Engineer: The site on this HicB-like antitoxin domain from Enterocloster bolteae mixes aromatic and aliphatic side chains with glutamates and a cysteine-bearing loop. How does a 71-residue helical minibinder cover the greasy parts while satisfying the polar ones?

The target is MTFTYPAVFTPHKNDKGYHVTFPDLQCCEADGPDLEDAVEHAREAAYNWLYLEIEEKTFEFPPQTHMEDIRLEEGEFLKHIMVTVKLLPDND

The starting binder is SNKEIKELEEELERLERFINNLERRIKRAEDALRSGGDSEELKKKLRILNKFLRRAKRKYKKVERKLEEAQ

This is the structural model for those sequences.
């Protein structure tokens, strides 16, 4: 299954790196020393968040908030994070 | 403001439900591990669950402090 969610990238106070949050995924966060690492860590965090929902068999996946409805602070920006969860739901 | 207080209270309720759900899932996984289930998959699940639980509890305390300050 493939999921896409907007993620907010907040620059670190130092010269590089980002903290990442997901408006639609409660308590899903990541951090990286540069953009590439922050994106990859964000993908992993979202993967783990969705993995837990699938493992629990609730399948209560949040709807995606439109990027235009997400308020950003100075220096922040948005990226869509796409995650593929390998799963055999009919295997049960 | 009263709107801010209501929003913070709603956030605390959402976090409490999220935390309670995580705690139930952790206990289930721990019980399964003690019963001799496949330990590597259960350990992976527990690492993920505990990471989200620590994060959720930290956020709960943070929102709780903001609510006290807004009152």
């Amino acid at each position: 299954m493939t999921f896409t969610y907007p993620a907010v990238f907040t620059p670190h106070k130092n010269d590089k790196g980002y903290h990442v949050t997901f408006p639609d995924l409660q308590c899903c966060e990541a951090d990286g020393p540069d953009l590439e690492d922050a994106v990859e860590h964000a993908r992993e965090a979202a993967y783990n968040w969705l993995y837990l929902e699938i493992e629990e068999k609730t399948f209560e996946f949040p709807p995606q908030t439109h990027m235009e409805d997400i308020r950003l602070e100075e220096g922040e920006f948005l990226k869509h994070i796409m995650v593929t969860v390998k799963l055999l739901p009919d295997n049960d | 403001s009263n709107k801010e207080i209501k929003e913070l209270e709603e956030e605390l309720e959402r976090l409490e439900r999220f935390i309670n759900n995580l705690e139930r899932r952790i206990k289930r996984a721990e019980d399964a591990l003690r019963s001799g289930g496949d330990s590597e998959e259960l350990k992976k699940k527990l690492r993920i669950l505990n990471k989200f639980l620590r994060r959720a509890k930290r956020k709960y305390k943070k929102v709780e402090r903001k609510l006290e300050e807004a009152q």

Analyst: Binder F18, on helix 1, lies against the target's Q26 and C27. Helix 2 sets I48, L49 and F52 against the target helix around W49 and L52, with salt bridges nearby. All structures here are modelled, and every verdict on binding is a prediction from a computed interface score, not a measurement.

Engineer: What happens with F18→Y + F52→L, one edit on each helix?

Analyst: The candidate ranks level with the start, which remains the baseline. Binder Y18 adds a hydrogen bond to the target's Q26 backbone, while the smaller leucine keeps target C27 and W49 but loses C28, N48 and L52. A gain may offset a loss, though the pair cannot show that.

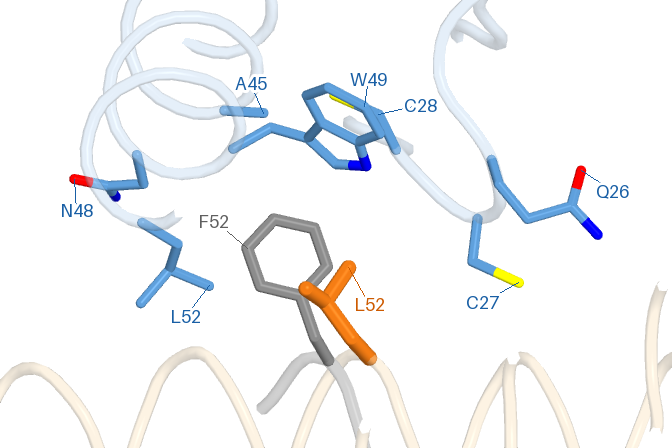
F52→L near target C27, W49 and L52, with the old side chain gray, the new one orange and target residues blue. Only one of the repeated predictions is pictured each time, with dashes for its possible hydrogen bonds; some don't hold up in repeat predictions, and the text doesn't count them.

Engineer: And R55→N, on helix 2?

Analyst: Predicted affinity rises, and this becomes the baseline. Asparagine keeps the arginine's hydrogen bond to the target's C27 backbone and its contact with C27 and E29. Binder R58 gains a salt bridge to target E29, though binder R25 loses one to E53. Perhaps the shorter side chain does the same job while leaving E29 accessible.

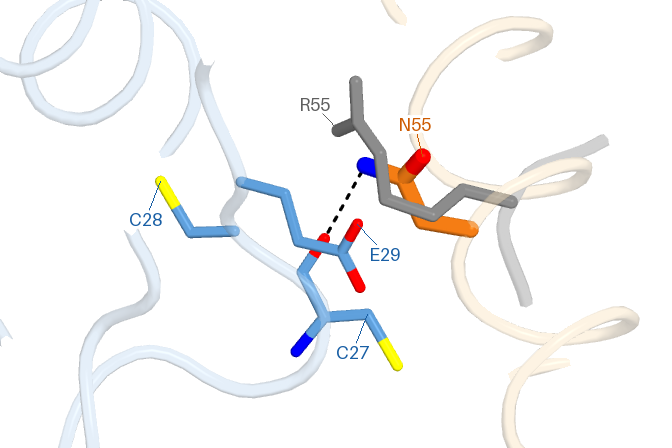
R55→N beside target C27, C28 and E29.

Engineer: How does R14→Y + K45→R fare?

Analyst: It is predicted to weaken binding, so neither edit is kept. Binder Y14 rests on target Q26, which the arginine only grazed, but binder F18 loses its contact there. R45 preserves the lysine's salt bridge to target E55. The tyrosine may compete with F18, but either edit could be responsible.

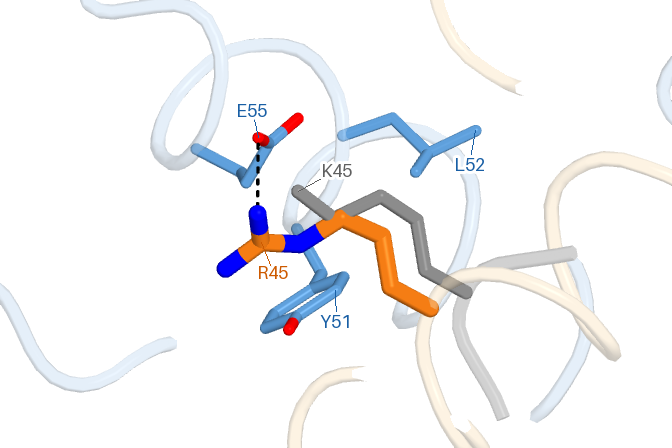
K45→R near target Y51, L52 and E55.

Engineer: What about N21→K, on helix 1?

Analyst: The modelled interaction gets stronger, and the lysine is carried forward. The asparagine had no lasting partner, whereas K21 forms a salt bridge with target E53. Binder R25 also trades its L52 contacts and E56 salt bridge for bonds to target E53 and T58. A positive charge within reach of this acidic patch plausibly explains the gain.

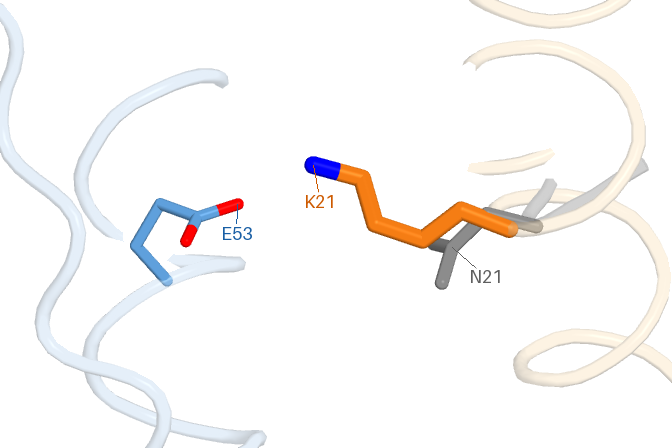
N21→K with target E53.

Engineer: What does K44→R + K62→R do on helix 2?

Analyst: Predicted affinity holds steady, and the baseline stays. Neither lysine engaged the target consistently. Binder R44 only brushes target Y47, N48 and Y51, and R62 brushes E29, apparently too lightly to matter.

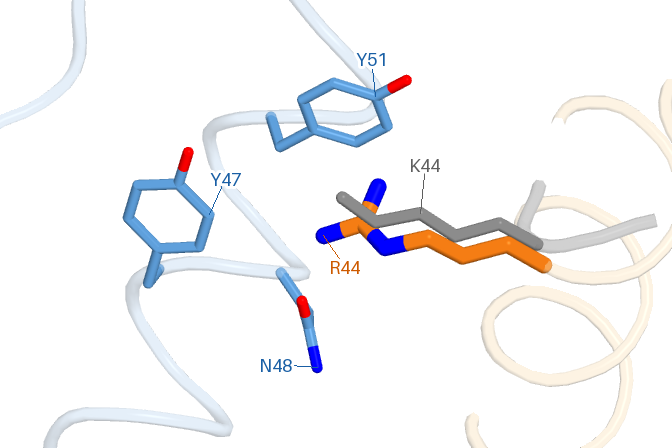
K44→R near target Y47, N48 and Y51.

Engineer: And S39→P, near the start of helix 2?

Analyst: The ranking is essentially unchanged, so serine stays. Neither residue holds a target contact. Proline is often tolerated at the beginning of a helix, where its missing backbone NH costs little.

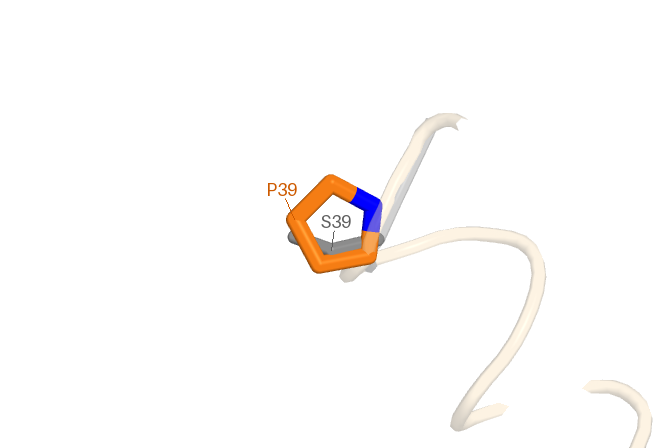
S39→P, with no target residue close enough to draw.

Engineer: What does K44→R do alone?

Analyst: It ties with the baseline and is not kept. The arginine again skims target Y47, N48 and Y51, exchanging one positive side chain for another without securing a partner.

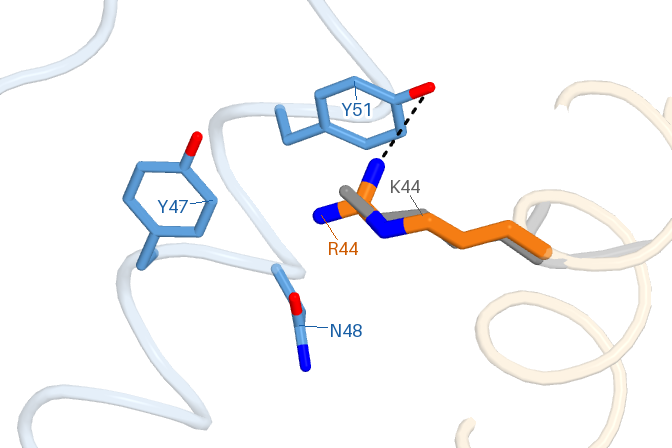
K44→R alongside target Y47, N48 and Y51.

Engineer: How about F18→Q?

Analyst: Predicted affinity falls sharply, and phenylalanine stays. Glutamine still touches target Q26 and C27, so the contact partners do not explain the drop. A flexible, polar amide probably covers this loop less well than a broad nonpolar ring.

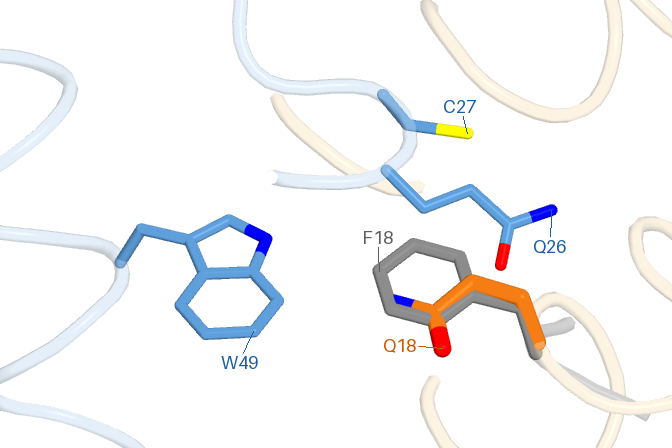
F18→Q near target Q26, C27 and W49.

Engineer: And K21→R?

Analyst: That candidate is inferior by the score, so lysine remains. Arginine keeps the salt bridge to target E53, but binder R25 loses its hydrogen bond to target T58. The bulkier guanidinium may disturb its neighbour, which suggests that charge alone is not enough.

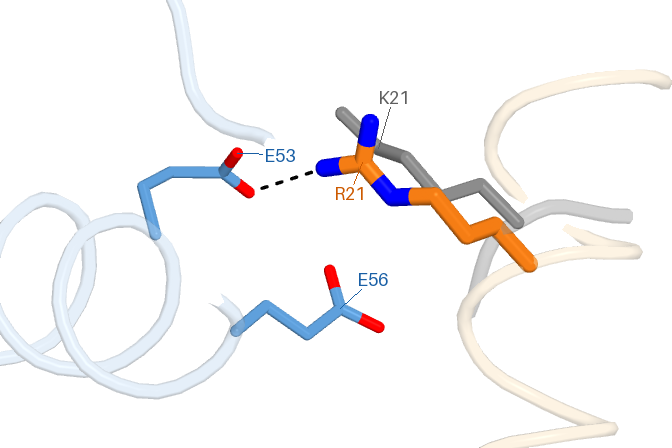
K21→R near target E53 and E56.

Engineer: What comes of F52→H?

Analyst: The modelled interaction gets much weaker, and the edit is dropped. Binder F52 spans target C28, N48, W49 and L52, while histidine retains only W49. Binder R25 also loses target T58. Leucine shed contacts here too, yet its paired candidate held level, so histidine's polarity may matter more than its size.

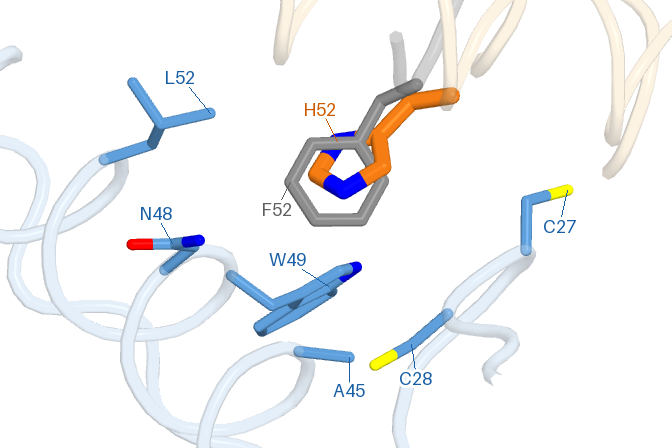
F52→H among target C28, N48, W49 and L52.

Engineer: What about A56→H, on helix 2?

Analyst: It ranks far lower, so alanine stays. Histidine keeps the alanine's contact with target C27 and adds a hydrogen bond to Q26. However, binder F18 loses C27, and binder R14 loses its backbone hydrogen bond with Q26. The ring seems to crowd a loop that helix 1 already covers.

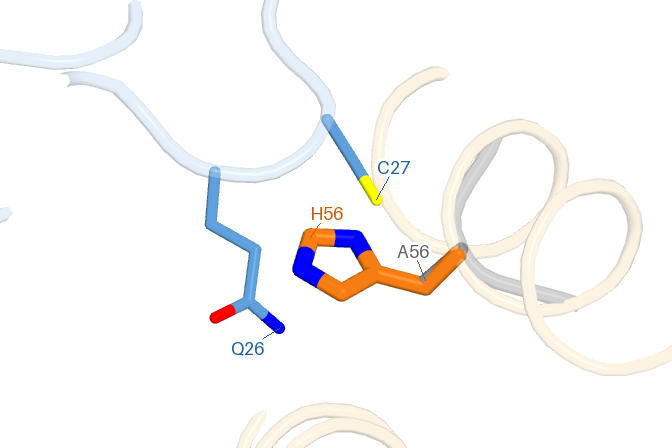
A56→H beside target Q26 and C27.

Engineer: And N2→L + K59→N?

Analyst: This pair is predicted to strengthen binding, and both edits enter the baseline. Binder N59 hydrogen-bonds to target E29, where the lysine had no stable contact. Position 2, at the start of helix 1, engages nothing before or after. The new bond is the likelier cause, but neither edit is isolated.

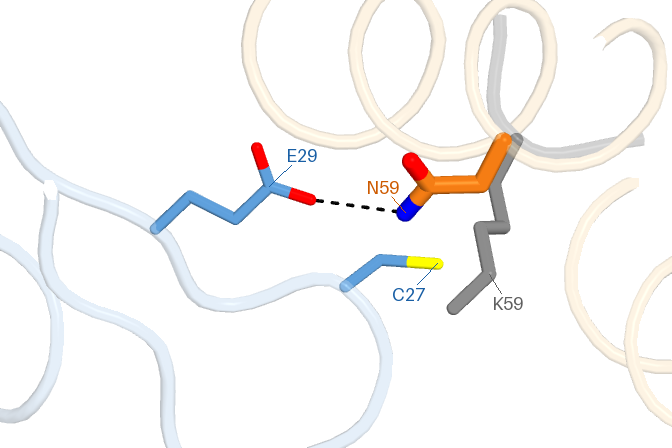
K59→N near target C27 and E29.

Engineer: How does E41→G + K45→F compare?

Analyst: It is far inferior by the score and is set aside. Glycine loses the binder glutamate's hydrogen bond to target Y51, though it also removes a like charge near E55. Binder F45 gives up salt bridges to target E55 and E56 to lie against N48 and Y51. The binder shifts, and its R25 loses target E53 and E56.

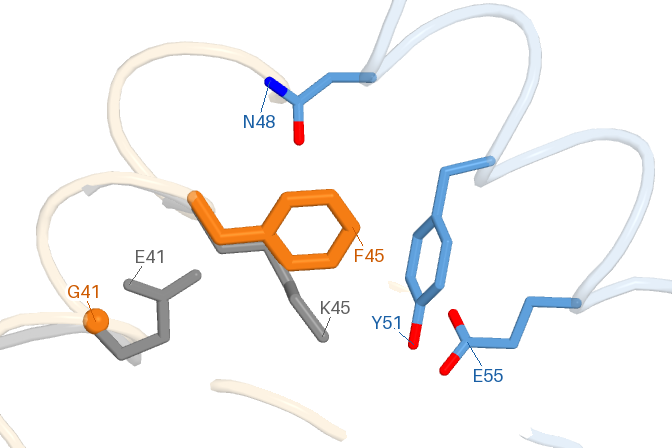
E41→G + K45→F near target N48, Y51 and E55, with the old binder laid onto the new pose.

Engineer: And K45→F alone?

Analyst: Predicted affinity falls, though less steeply, so the baseline holds. The same salt bridges go and the binder shifts similarly, with its F18 reaching target W49. The new nonpolar contact apparently cannot replace the charge pairing. The pair's larger loss suggests that binder E41 helps too, through its hydrogen bond or by favoring a helix more than glycine does.

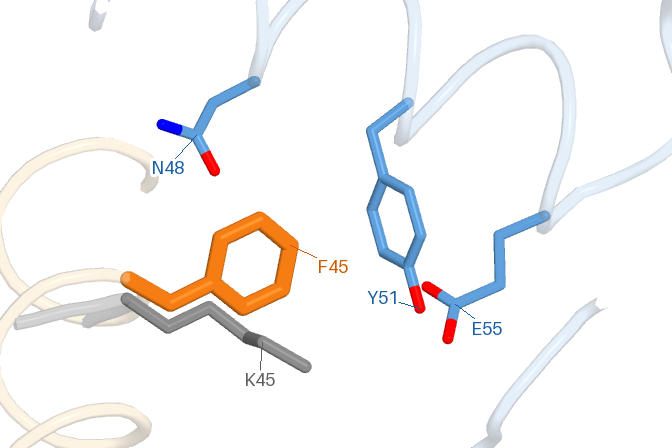
K45→F near target N48, Y51 and E55, with the old binder laid onto the new pose.

Engineer: What does K44→R do on the current baseline?

Analyst: The score hardly moves, and lysine stays. This time binder R44 rests against target Y51 and hydrogen-bonds to it, which the lysine did not. The contacts leave the lack of gain unexplained.

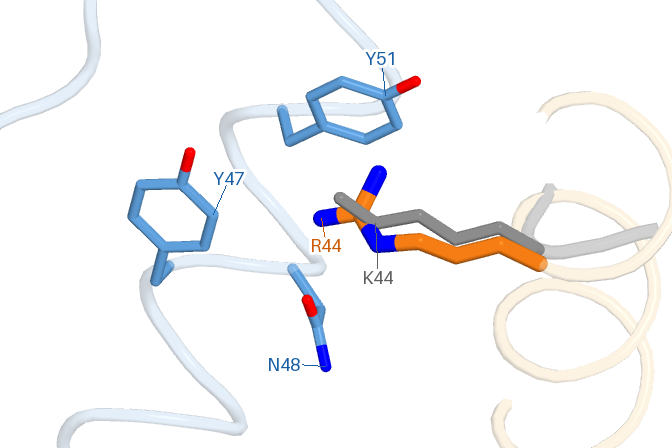
K44→R beside target Y47, N48 and Y51.

Engineer: What about F18→Y + A56→P?

Analyst: The candidate ranks much lower, and neither edit is kept. Both residues still touch target C27, but binder Y18 loses Q26. Binder N55 loses its bond to the C27 backbone, and binder F52 loses target C28. Proline in mid-helix is the natural suspect, since tyrosine appeared earlier in a neutral pair, but this remains an inference.

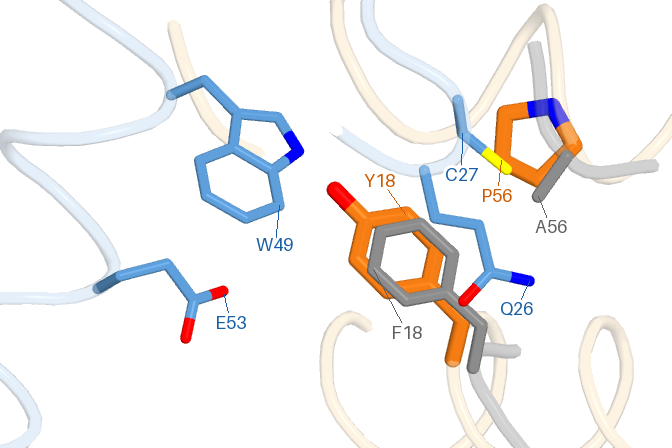
F18→Y + A56→P near target Q26, C27 and W49.

Engineer: And I48→Y, on helix 2?

Analyst: The modelled interaction weakens, so isoleucine remains. It sits against target N48, Y51 and L52. Tyrosine keeps N48 and reaches target E44 with a hydrogen bond, but leaves Y51 and L52. That polar bond seems a poor trade for compact nonpolar contact.

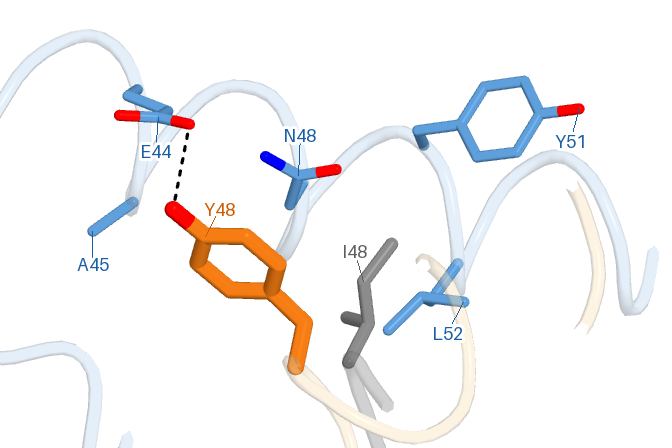
I48→Y among target E44, N48, Y51 and L52.

Engineer: How does L33→I do, on helix 1?

Analyst: It is even with the baseline and is not adopted. Neither side chain engages the target, so this conservative swap has little to alter at the interface.

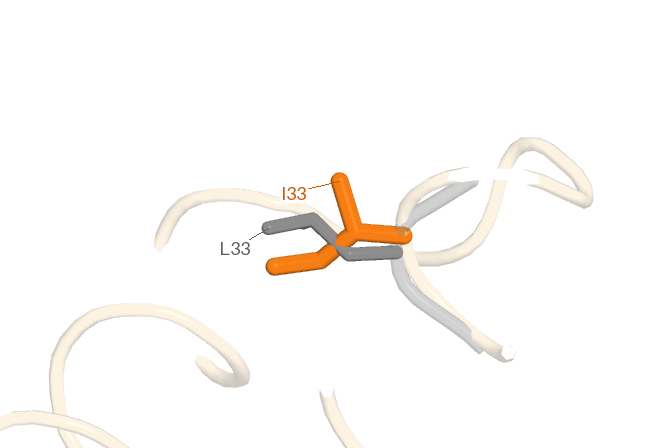
L33→I, with no target residue near enough to draw.

Engineer: And F18→H + K21→R?

Analyst: The pair is predicted to weaken binding greatly and is dropped. Binder H18 keeps target Q26 and C27 and bonds to the Q26 backbone, while R21 keeps E53. On helix 2, binder E41 and I48 lose target Y51, and K45 loses E56. Arginine alone cost less on an earlier baseline, so a polar ring at 18 probably adds to the loss.

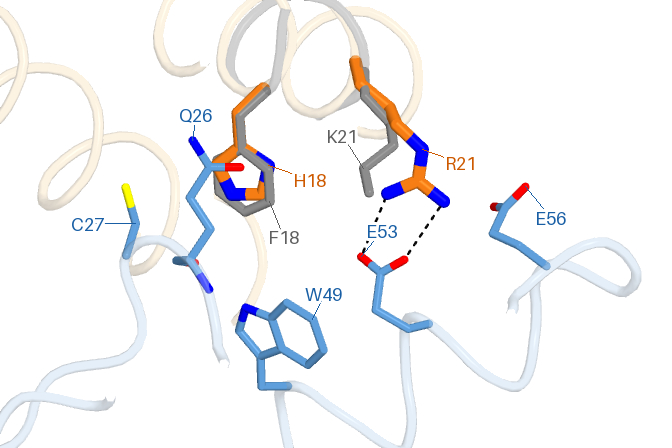
F18→H + K21→R near target Q26, C27, E53 and E56.

Engineer: Which design comes out best overall?

Analyst: The one carrying N2→L + N21→K + R55→N + K59→N. It ranks far higher than the start, and its predicted interface is confident.

Its sequence is SLKEIKELEEELERLERFINKLERRIKRAEDALRSGGDSEELKKKLRILNKFLRNAKRNYKKVERKLEEAQ

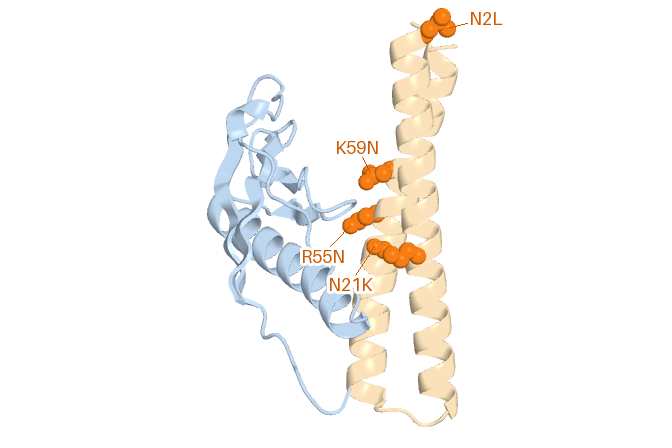
The final complex, with the target pale blue, the binder pale orange and side chains that differ from the start as orange spheres.

Engineer: So what does this target want from a binder?

Analyst: The predictions favor a nonpolar centre: binder F18 over target Q26 and C27, binder F52 against target W49 and its neighbours, and binder I48 and L49 on target L52. Binder position 56 appears best kept small, as alanine.

Around that centre, they favor positive side chains facing the target's E53, E55 and E56, with lysine at binder 21 and 45 and arginine at 25 and 28. Binder E41 supplies a hydrogen bond to target Y51. Along the target's C27 to E29 stretch, the best design uses short amides, N55 and N59, with R58 providing the charge.

They disfavor glutamine or histidine at binder 18, histidine at 52 or 56, arginine at 21, phenylalanine at 45, tyrosine at 48 and probably proline within helix 2's contact region. An added hydrogen bond brings no predicted gain in these candidates when nonpolar contacts are lost along with it.